# Shaping a minibinder against a response regulator

The target is a response regulator from Pseudomonadota.

Target sequence: MPNETLKRILCVEDEADIQAIVRIALEAVGGFELMVCGSGHDALRDAPTYEPDLILLDVMMPKLDGPATLVELRKQPSLKNTPIVFMTAKVQTHEVEQYRKMGAADVIAKPFDPMTLSDTLRGIWNNVP

Starting binder sequence: KKKMSKEELKEYIKVLEELSKTLDRRFRKRKKEFPDDDGDDRRKYFERSYIFYKRQIDRLKEYLKKRL

Computed backbone of the complex, before any changes:
Amino acid sequence: MPNETLKRILCVEDEADIQAIVRIALEAVGGFELMVCGSGHDALRDAPTYEPDLILLDVMMPKLDGPATLVELRKQPSLKNTPIVFMTAKVQTHEVEQYRKMGAADVIAKPFDPMTLSDTLRGIWNNVP
Amino acid sequence: KKKMSKEELKEYIKVLEELSKTLDRRFRKRKKEFPDDDGDDRRKYFERSYIFYKRQIDRLKEYLKKRL
Repeated sequence: MPNETLKRILCVEDEADIQAIVRIALEAVGGFELMVCGSGHDALRDAPTYEPDLILLDVMMPKLDGPATLVELRKQPSLKNTPIVFMTAKVQTHEVEQYRKMGAADVIAKPFDPMTLSDTLRGIWNNVP
Repeated sequence: KKKMSKEELKEYIKVLEELSKTLDRRFRKRKKEFPDDDGDDRRKYFERSYIFYKRQIDRLKEYLKKRL
């Protein structure tokens, strides 16, 4: 069963400026525990040991992109049911439907509001079956 | 929520101030790399993203300062 309260978030984001903003938005404003991975490969290495309650995953990354990272993460037994939320600049209806068919719990538009990001993630997590 | 110490708050504010300076430097560098506006959507996107994140950094700093 999922944790009653969202606590541990893994964020996968390759751009250092966005990493810093996410860290402050989720740690300082949201009060979450946060691990930031700079690549899909780092996420594949570290996510099983970190055991996040939710994974926030950038779509556009070099080498191993967000969709490919999601497919590989789902091969890990401990992460099979972990909510994965994409971050993307493209949030048109067709694209969101595609990501949901891939198994993403939701999609968040970039650029995002760092003052409300934590509440958005809590809302998503509370709606996961 | 985790309760932050005054030292932690000051450190987050310092990180935001350094990030603001870093964004300014990157914006000026990218403008030099693409000096002419030829309709390139990537130039317009990075300019809008810069403006947006600069504003959000200010909002984050104000939020943290109120908690001091």

All structures and changes in binding described here are a computational model's predictions, not experimental observations.

## The binder's aromatic side chains

Problem: Trial 1 makes two replacements in the binder's second helix. Tyr53 packs against target Ile21 and Pro111, and Tyr63 against target Val29 and Met115. What do p.Tyr53Gln and p.Tyr63Met do?

Solution: The variant ranks far worse than the template, meaning the best design so far, and has no reliable bound pose. Losing two broad rings probably leaves hydrophobic target surface poorly covered, though their effects cannot be separated.

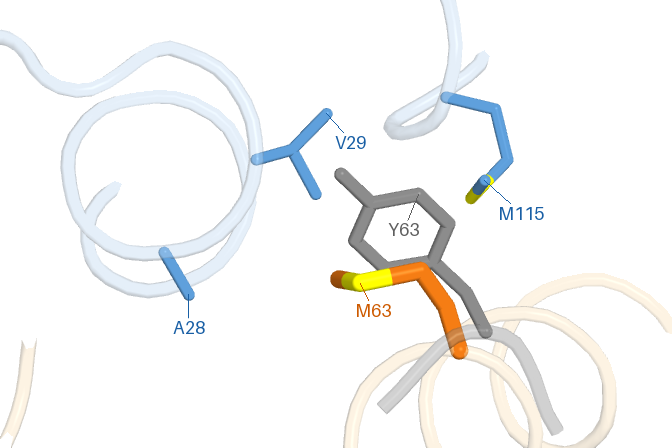
Replacement p.Tyr63Met near target Ala28, Val29 and Met115, with the old side chain gray, the new one orange and target residues blue. Only one of the repeated predictions is pictured each time, with dashes for its possible hydrogen bonds; only those that persist from model to model count as bonds in the text.

Problem: In the first helix, binder Tyr12 rests on target Ile24 and Ala28 and hydrogen-bonds to Glu27, while binder Arg30 has no lasting contact. How does trial 2 fare with p.Tyr12Trp and p.Arg30Glu?

Solution: The pair is computed to be highly unfavorable, and the binder's placement becomes uncertain. Tryptophan is bulkier and lacks tyrosine's hydroxyl, but the charge reversal could also contribute.

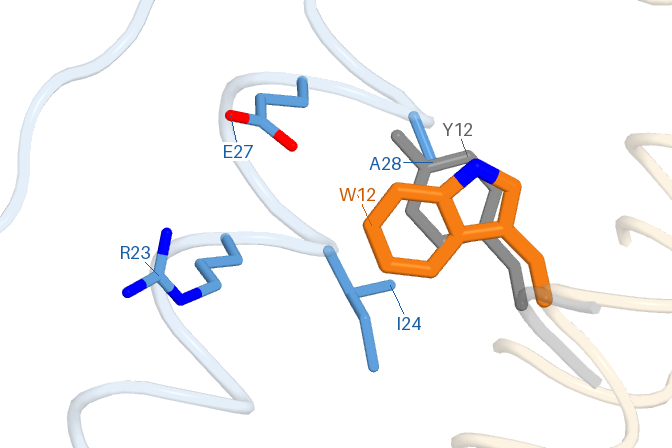
Replacement p.Tyr12Trp beside target Ile24, Glu27 and Ala28.

Problem: Trial 3 tests p.Tyr53Phe alone, keeping the ring that lies against target Ile21 and Pro111. What follows from removing its hydroxyl?

Solution: The design ranks far worse and yields no convincing complex. The hydroxyl appears to matter, although the template's contacts show no hydrogen bond that would explain why.

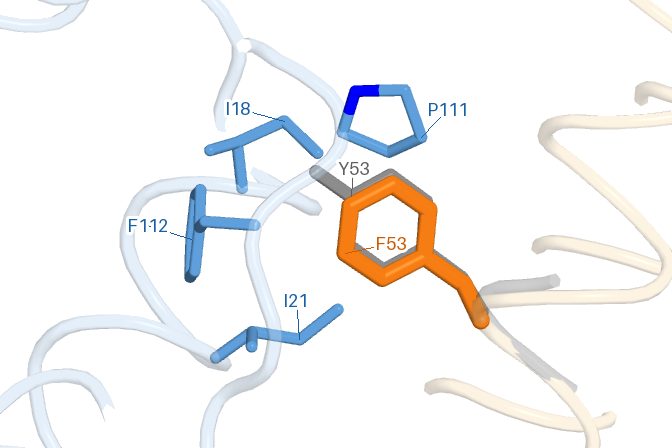
Replacement p.Tyr53Phe among target Ile18, Ile21, Pro111 and Phe112.

Problem: Binder Lys1, in the N-terminal loop, grazes target Gly30, and Phe52, in the second helix, packs against target Pro111 and Phe112. What comes of p.Lys1Asn with p.Phe52Trp in trial 4?

Solution: This design ranks better and becomes the template, carrying both replacements forward. Asn1 makes no steady contact, and Trp52 rests on target Pro111. Binder Tyr53 leaves Pro111, and binder Leu60 leaves target Met115. The larger ring may suit the proline's nonpolar surface, but the contacts do not explain the gain, and neither replacement is tested alone.

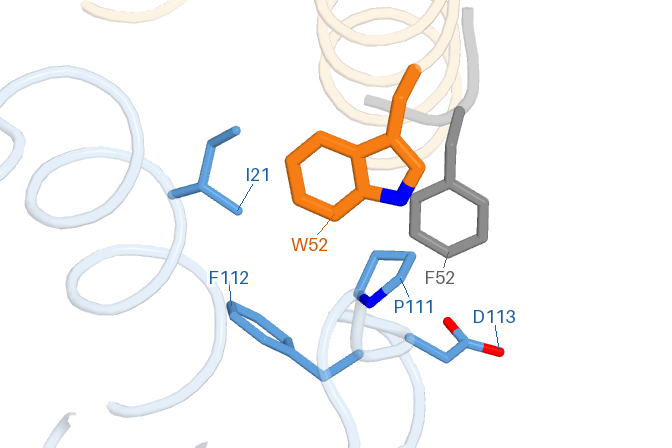
Replacement p.Phe52Trp near target Ile21, Pro111 and Phe112.

## Around target Asp17, Ile21 and Ile24

Problem: Trial 5 combines p.Leu19Met and p.Leu23Pro in the first helix. Binder Leu19 lies against target Asp17 and Ile21, while Leu23 only brushes Asp17. How does the pair compare?

Solution: It ranks worse. Met19 keeps the same partners, Pro23 has none, and the binder shifts. Binder Lys2 gains a backbone hydrogen bond with target Gly31, and Tyr45 reaches target Ala89 and Lys110, but Tyr12 loses target Ala28. Proline cannot donate a backbone hydrogen bond, so it may distort the helix.

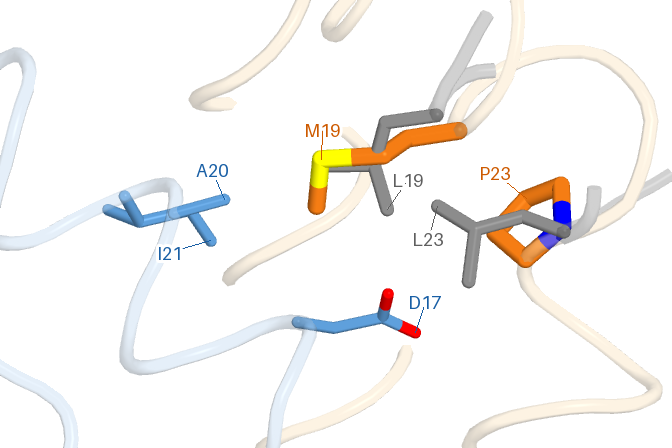
Replacements p.Leu19Met and p.Leu23Pro opposite target Asp17, Ala20 and Ile21.

Problem: Binder Leu16, in the first helix, packs against target Ile24, and Tyr53 now sits on target Asp17, Ile18 and Ile21. What happens with p.Leu16Glu and p.Tyr53Trp in trial 6?

Solution: The result is computed to be strongly unfavorable. Glu16 still meets Ile24. Trp53 keeps Ile21 but trades Asp17 and Ile18 for target Pro111, Phe112 and Pro114, while binder Leu60 regains target Met115. Placing a charge against isoleucine is probably costly, and the relocated ring may be too.

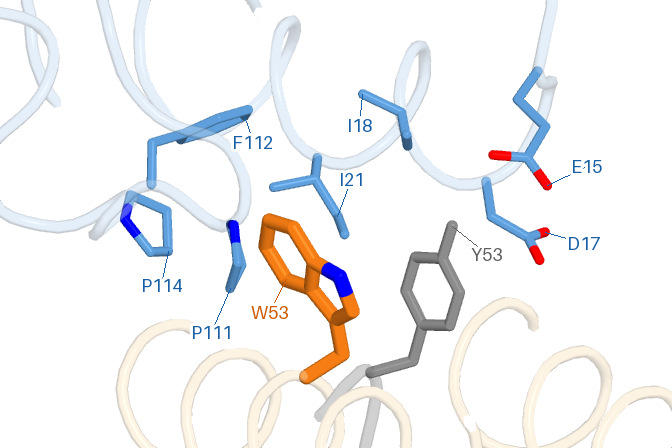
Replacement p.Tyr53Trp with target Asp17, Ile18, Ile21, Pro111, Phe112 and Pro114.

Problem: Trial 7 pairs p.Leu23Ala with p.Leu60Met. Binder Leu23 skims target Asp17, and Leu60, in the second helix, packs against target Ile24 and Pro114. Where does this variant rank?

Solution: It ranks worse than the template. Ala23 loses touch with the target, while Met60 adds target Ile21 and Met115, and binder Arg67 hydrogen-bonds to the backbone of target Ala28. Wider contact does not guarantee a better fit: methionine's flexibility or alanine's small size may offset it.

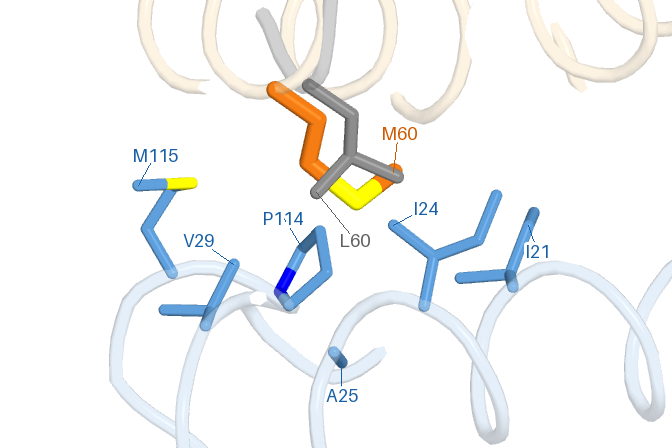
Replacement p.Leu60Met amid target Ile21, Ile24, Pro114 and Met115.

## Binder Arg59 and the N-terminal region

Problem: Binder Arg59, in the second helix, forms a salt bridge with target Asp113 and leans on Met115. What is the effect of p.Arg59Lys, which keeps the positive charge, in trial 8?

Solution: The replacement ranks far worse. Lys59 hardly reaches either partner, suggesting that arginine's length and flat guanidinium group matter beyond charge alone.

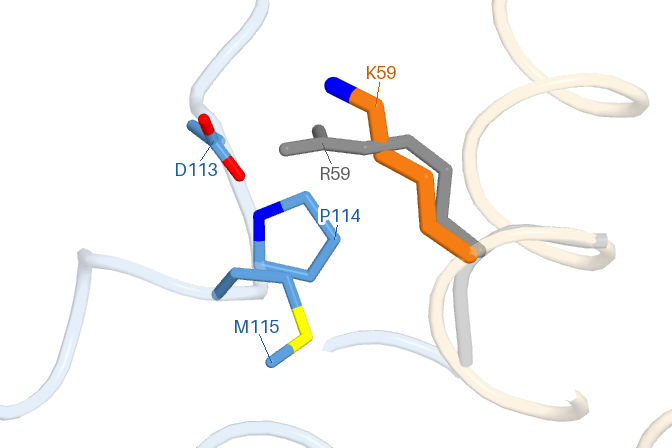
Replacement p.Arg59Lys facing target Asp113, Pro114 and Met115.

Problem: Binder Lys2 grazes target Gly31, while Tyr12 contacts target Ile24, Glu27 and Ala28. How does trial 9 turn out with p.Lys2Leu and p.Tyr12Trp?

Solution: The combination is computed to be very unfavorable, with no dependable pose. Trp12 has now accompanied two large losses, which casts suspicion on its bulk or missing hydroxyl without isolating it.

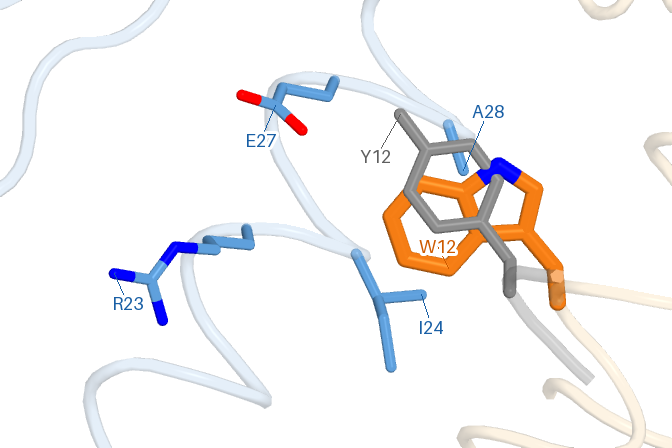
Replacement p.Tyr12Trp next to target Ile24, Glu27 and Ala28.

Problem: Trial 10 puts a nonpolar residue where the binder's arginine meets target Asp113 and Met115. What does p.Arg59Leu do?

Solution: This variant ranks far worse, and Leu59 holds no steady contact. Shorter and uncharged, leucine cannot form the salt bridge. Together with the lysine result, this points to a need for both reach and charge.

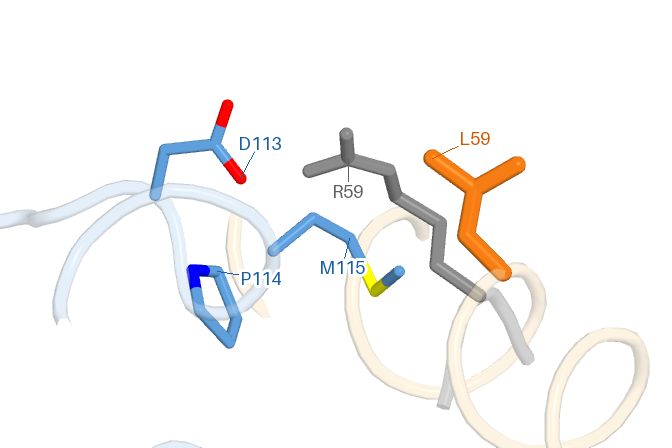
Replacement p.Arg59Leu opposite target Asp113, Pro114 and Met115.

Problem: Binder Lys2 makes only glancing contact with target Gly31. What difference does p.Lys2Arg make in trial 11?

Solution: The ranking is essentially unchanged, and the template keeps its lysine. Arg2 has no persistent partner, though binder Val15 picks up target Ile24. This loop position probably tolerates either basic residue because the side chain does little at the interface.

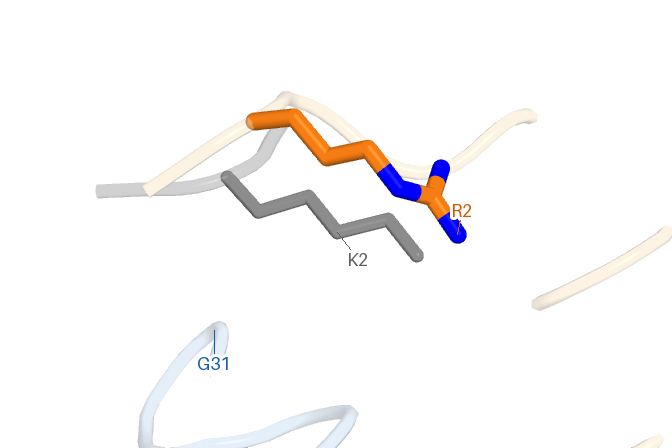
Replacement p.Lys2Arg near target Gly31.

## Along the faces of both helices

Problem: Binder Leu23 brushes target Asp17, and Leu64, in the second helix, lightly touches target Ile24 and Ala28. How do p.Leu23Glu and p.Leu64Met perform in trial 12?

Solution: Together they rank far worse, leaving the pose unresolved. Glu23 might repel the like-charged Asp17, although Met64 could share the responsibility.

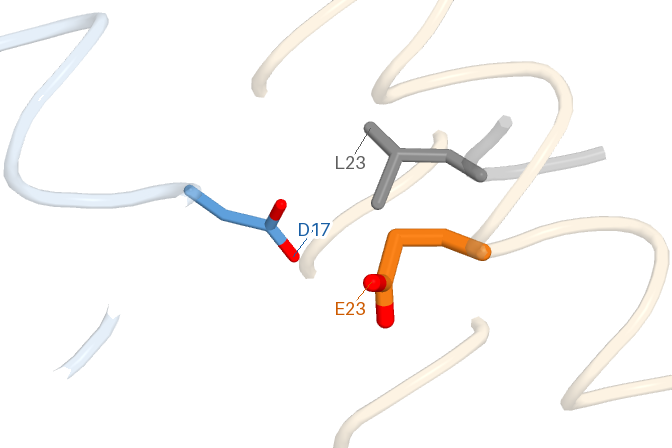
Replacement p.Leu23Glu near target Asp17, with the variant overlaid on the template's pose.

Problem: Binder Leu19 packs against target Asp17 and Ile21, and Tyr63 against target Val29 and Met115. What is the outcome of trial 13, with p.Leu19Trp and p.Tyr63Phe?

Solution: The pair is computed to be markedly unfavorable. Trp19 keeps its partners, adds target Ala20 and hydrogen-bonds to Asp17, while Phe63 packs as tyrosine did. These contacts do not account for the drop; crowding at position 19 or the lost hydroxyl at 63 might.

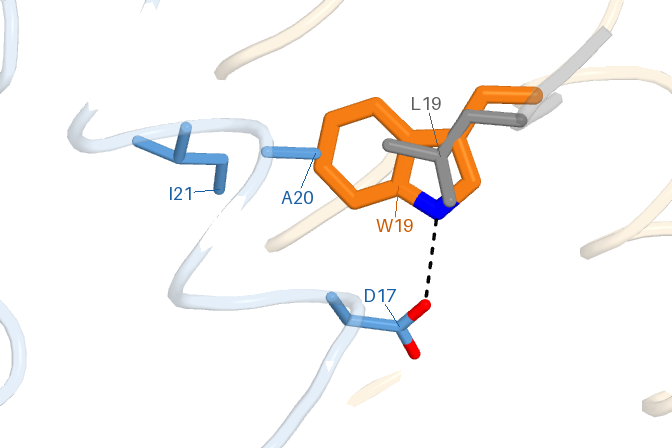
Replacement p.Leu19Trp against target Asp17, Ala20 and Ile21.

Problem: Trial 14 joins p.Tyr53Phe to p.Leu60Ala. Binder Tyr53 covers target Asp17, Ile18 and Ile21, and Leu60 covers target Ile24 and Pro114. How does the design respond?

Solution: It ranks far worse, with no trustworthy placement on the target. Phe53 alone gave a similar result in the starting design, and Ala60 may additionally leave a gap in the hydrophobic packing.

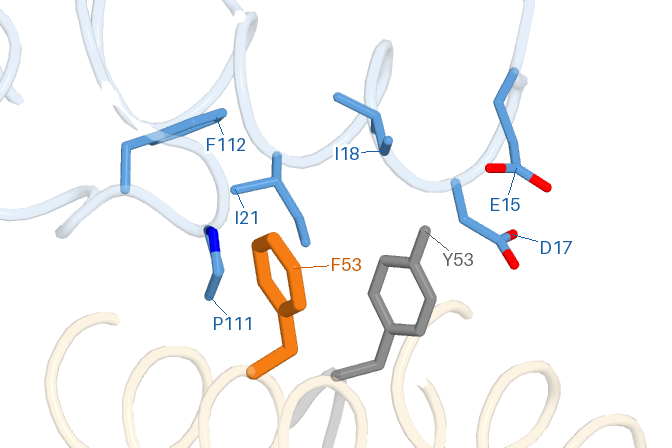
Replacement p.Tyr53Phe beside target Asp17, Ile18 and Ile21.

Problem: Binder Tyr63 rests on target Val29 and Met115, and Leu64 skims target Ile24 and Ala28. What do the polar replacements p.Tyr63Asn and p.Leu64Lys bring in trial 15?

Solution: They are computed to be highly unfavorable, and no clear pose emerges. This nonpolar patch presumably offers little to compensate an amide or a charge for giving up water.

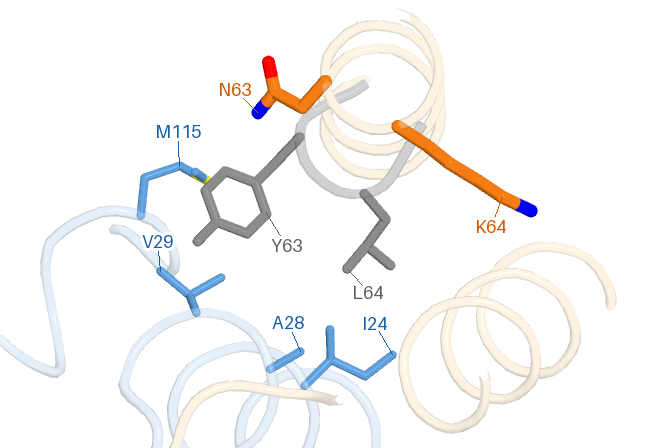
Replacements p.Tyr63Asn and p.Leu64Lys near target Ile24, Ala28, Val29 and Met115, overlaid on the template's pose.

Problem: Trial 16 changes only binder Leu23, which is just within reach of target Asp17. How does p.Leu23Val compare?

Solution: It ranks better, so Val23 enters the template. Valine still only brushes Asp17, while binder Val15 gains packing against target Ile24. A compact, branched side chain may help the first helix settle, though the local contacts offer little explanation.

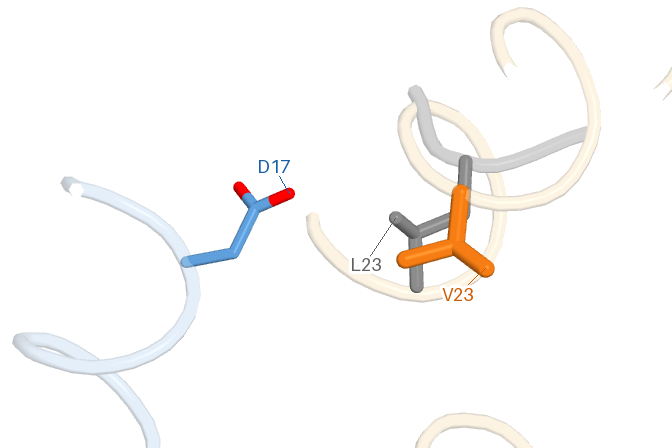
Replacement p.Leu23Val near target Asp17.

Problem: Binder Leu19 still lies against target Asp17 and Ile21. What does an aromatic ring do here when trial 17 tests p.Leu19Phe alone?

Solution: The replacement is computed to be unfavorable. Phe19 adds target Ala20, but binder Val15 loses target Ile24, and binder Leu60 loses a contact with target Ile21. The ring may wedge its neighbors away, which would also fit the result with Trp19.

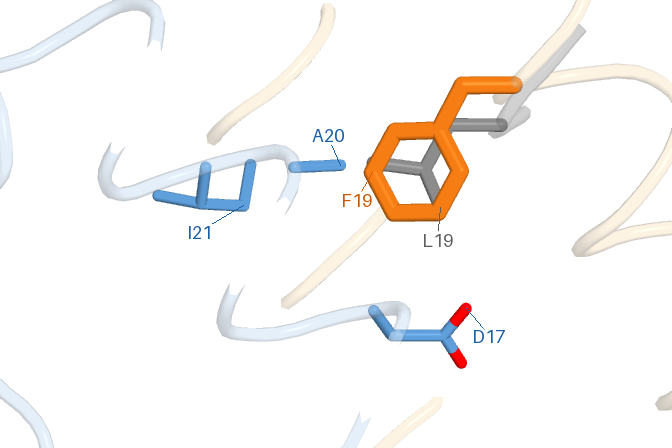
Replacement p.Leu19Phe against target Asp17, Ala20 and Ile21.

## Beside and between the packing contacts

Problem: Binder Met4, in the N-terminal loop, packs against target Ala28, and Gln56, in the second helix, against target Pro114. What results from p.Met4Pro and p.Gln56Ala in trial 18?

Solution: The pair is computed to be favorable, and both join the template. Each keeps its partner. Binder Asn1 now packs against target Gly31 and hydrogen-bonds to target Arg122, while binder Trp52 gains target Ile21. Proline may steady the loop, and alanine may allow a closer approach, but their contributions are not separated.

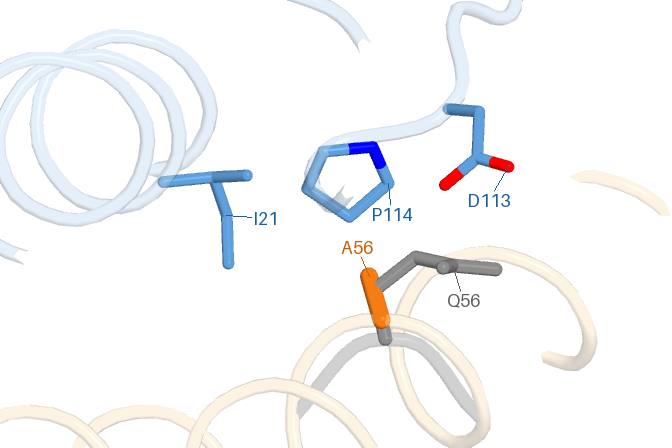
Replacement p.Gln56Ala near target Ile21, Asp113 and Pro114.

Problem: Binder Ser20, in the first helix, has no steady contact with the target. What does p.Ser20Ala do in trial 19?

Solution: It ranks far worse, and the complex can no longer be modelled with confidence. Interface contacts cannot explain this; the serine's hydroxyl may support the binder's own structure.

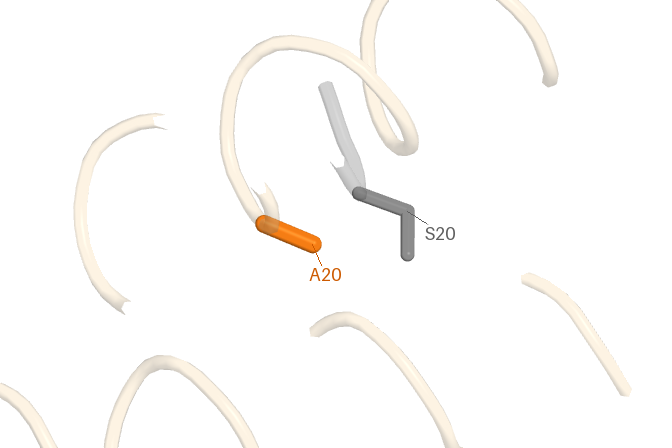
Replacement p.Ser20Ala, overlaid on the template's pose, with no target residue close enough to show.

## The whole interface

The best design overall comes from trial 18 and carries p.Lys1Asn, p.Met4Pro, p.Leu23Val, p.Phe52Trp and p.Gln56Ala. It ranks far better than the start, and its interface is predicted with confidence.

Final binder sequence: NKKPSKEELKEYIKVLEELSKTVDRRFRKRKKEFPDDDGDDRRKYFERSYIWYKRAIDRLKEYLKKRL

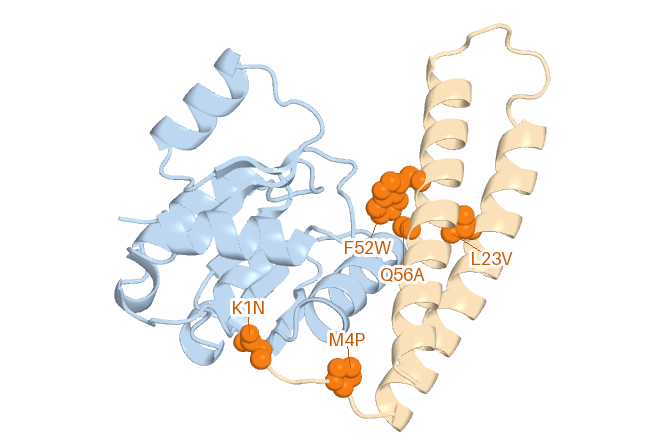
The final complex, with the target pale blue, the binder pale orange and the side chains that differ from the start as orange spheres.

The predictions favor close hydrophobic packing from both helices. In the first, binder Val15 and Leu16 cover target Ile24, and Leu19 meets target Asp17 and Ile21. In the second, Trp52 spans target Ile18, Ile21, Pro111 and Phe112, also hydrogen-bonding to the Phe112 backbone. Tyr53 rests on target Asp17 and Ile18, and the small Ala56 on Pro114. Leu60 lies among target Ile21, Ile24, Pro114 and Met115, while Tyr63 covers Val29 and Met115.

Polar anchors complete the modelled interface: binder Tyr12 with target Glu27, Arg26 with target Asp17, and Arg59 with target Asp113. In the binder's loop, Asn1 reaches target Arg122, the Lys2 backbone bonds to target Gly31, and Pro4 sits on target Ala28.

Single replacements argue for keeping binder Tyr53, Arg59 and Ser20, choosing valine over leucine at 23, and avoiding a ring at 19. Paired replacements warn, less conclusively, against tryptophan at 12, proline or glutamate at 23, and polar side chains at 16, 63 and 64. Above all, the predictions favor side chains that fit without disturbing their neighbors over those that simply touch more of the target.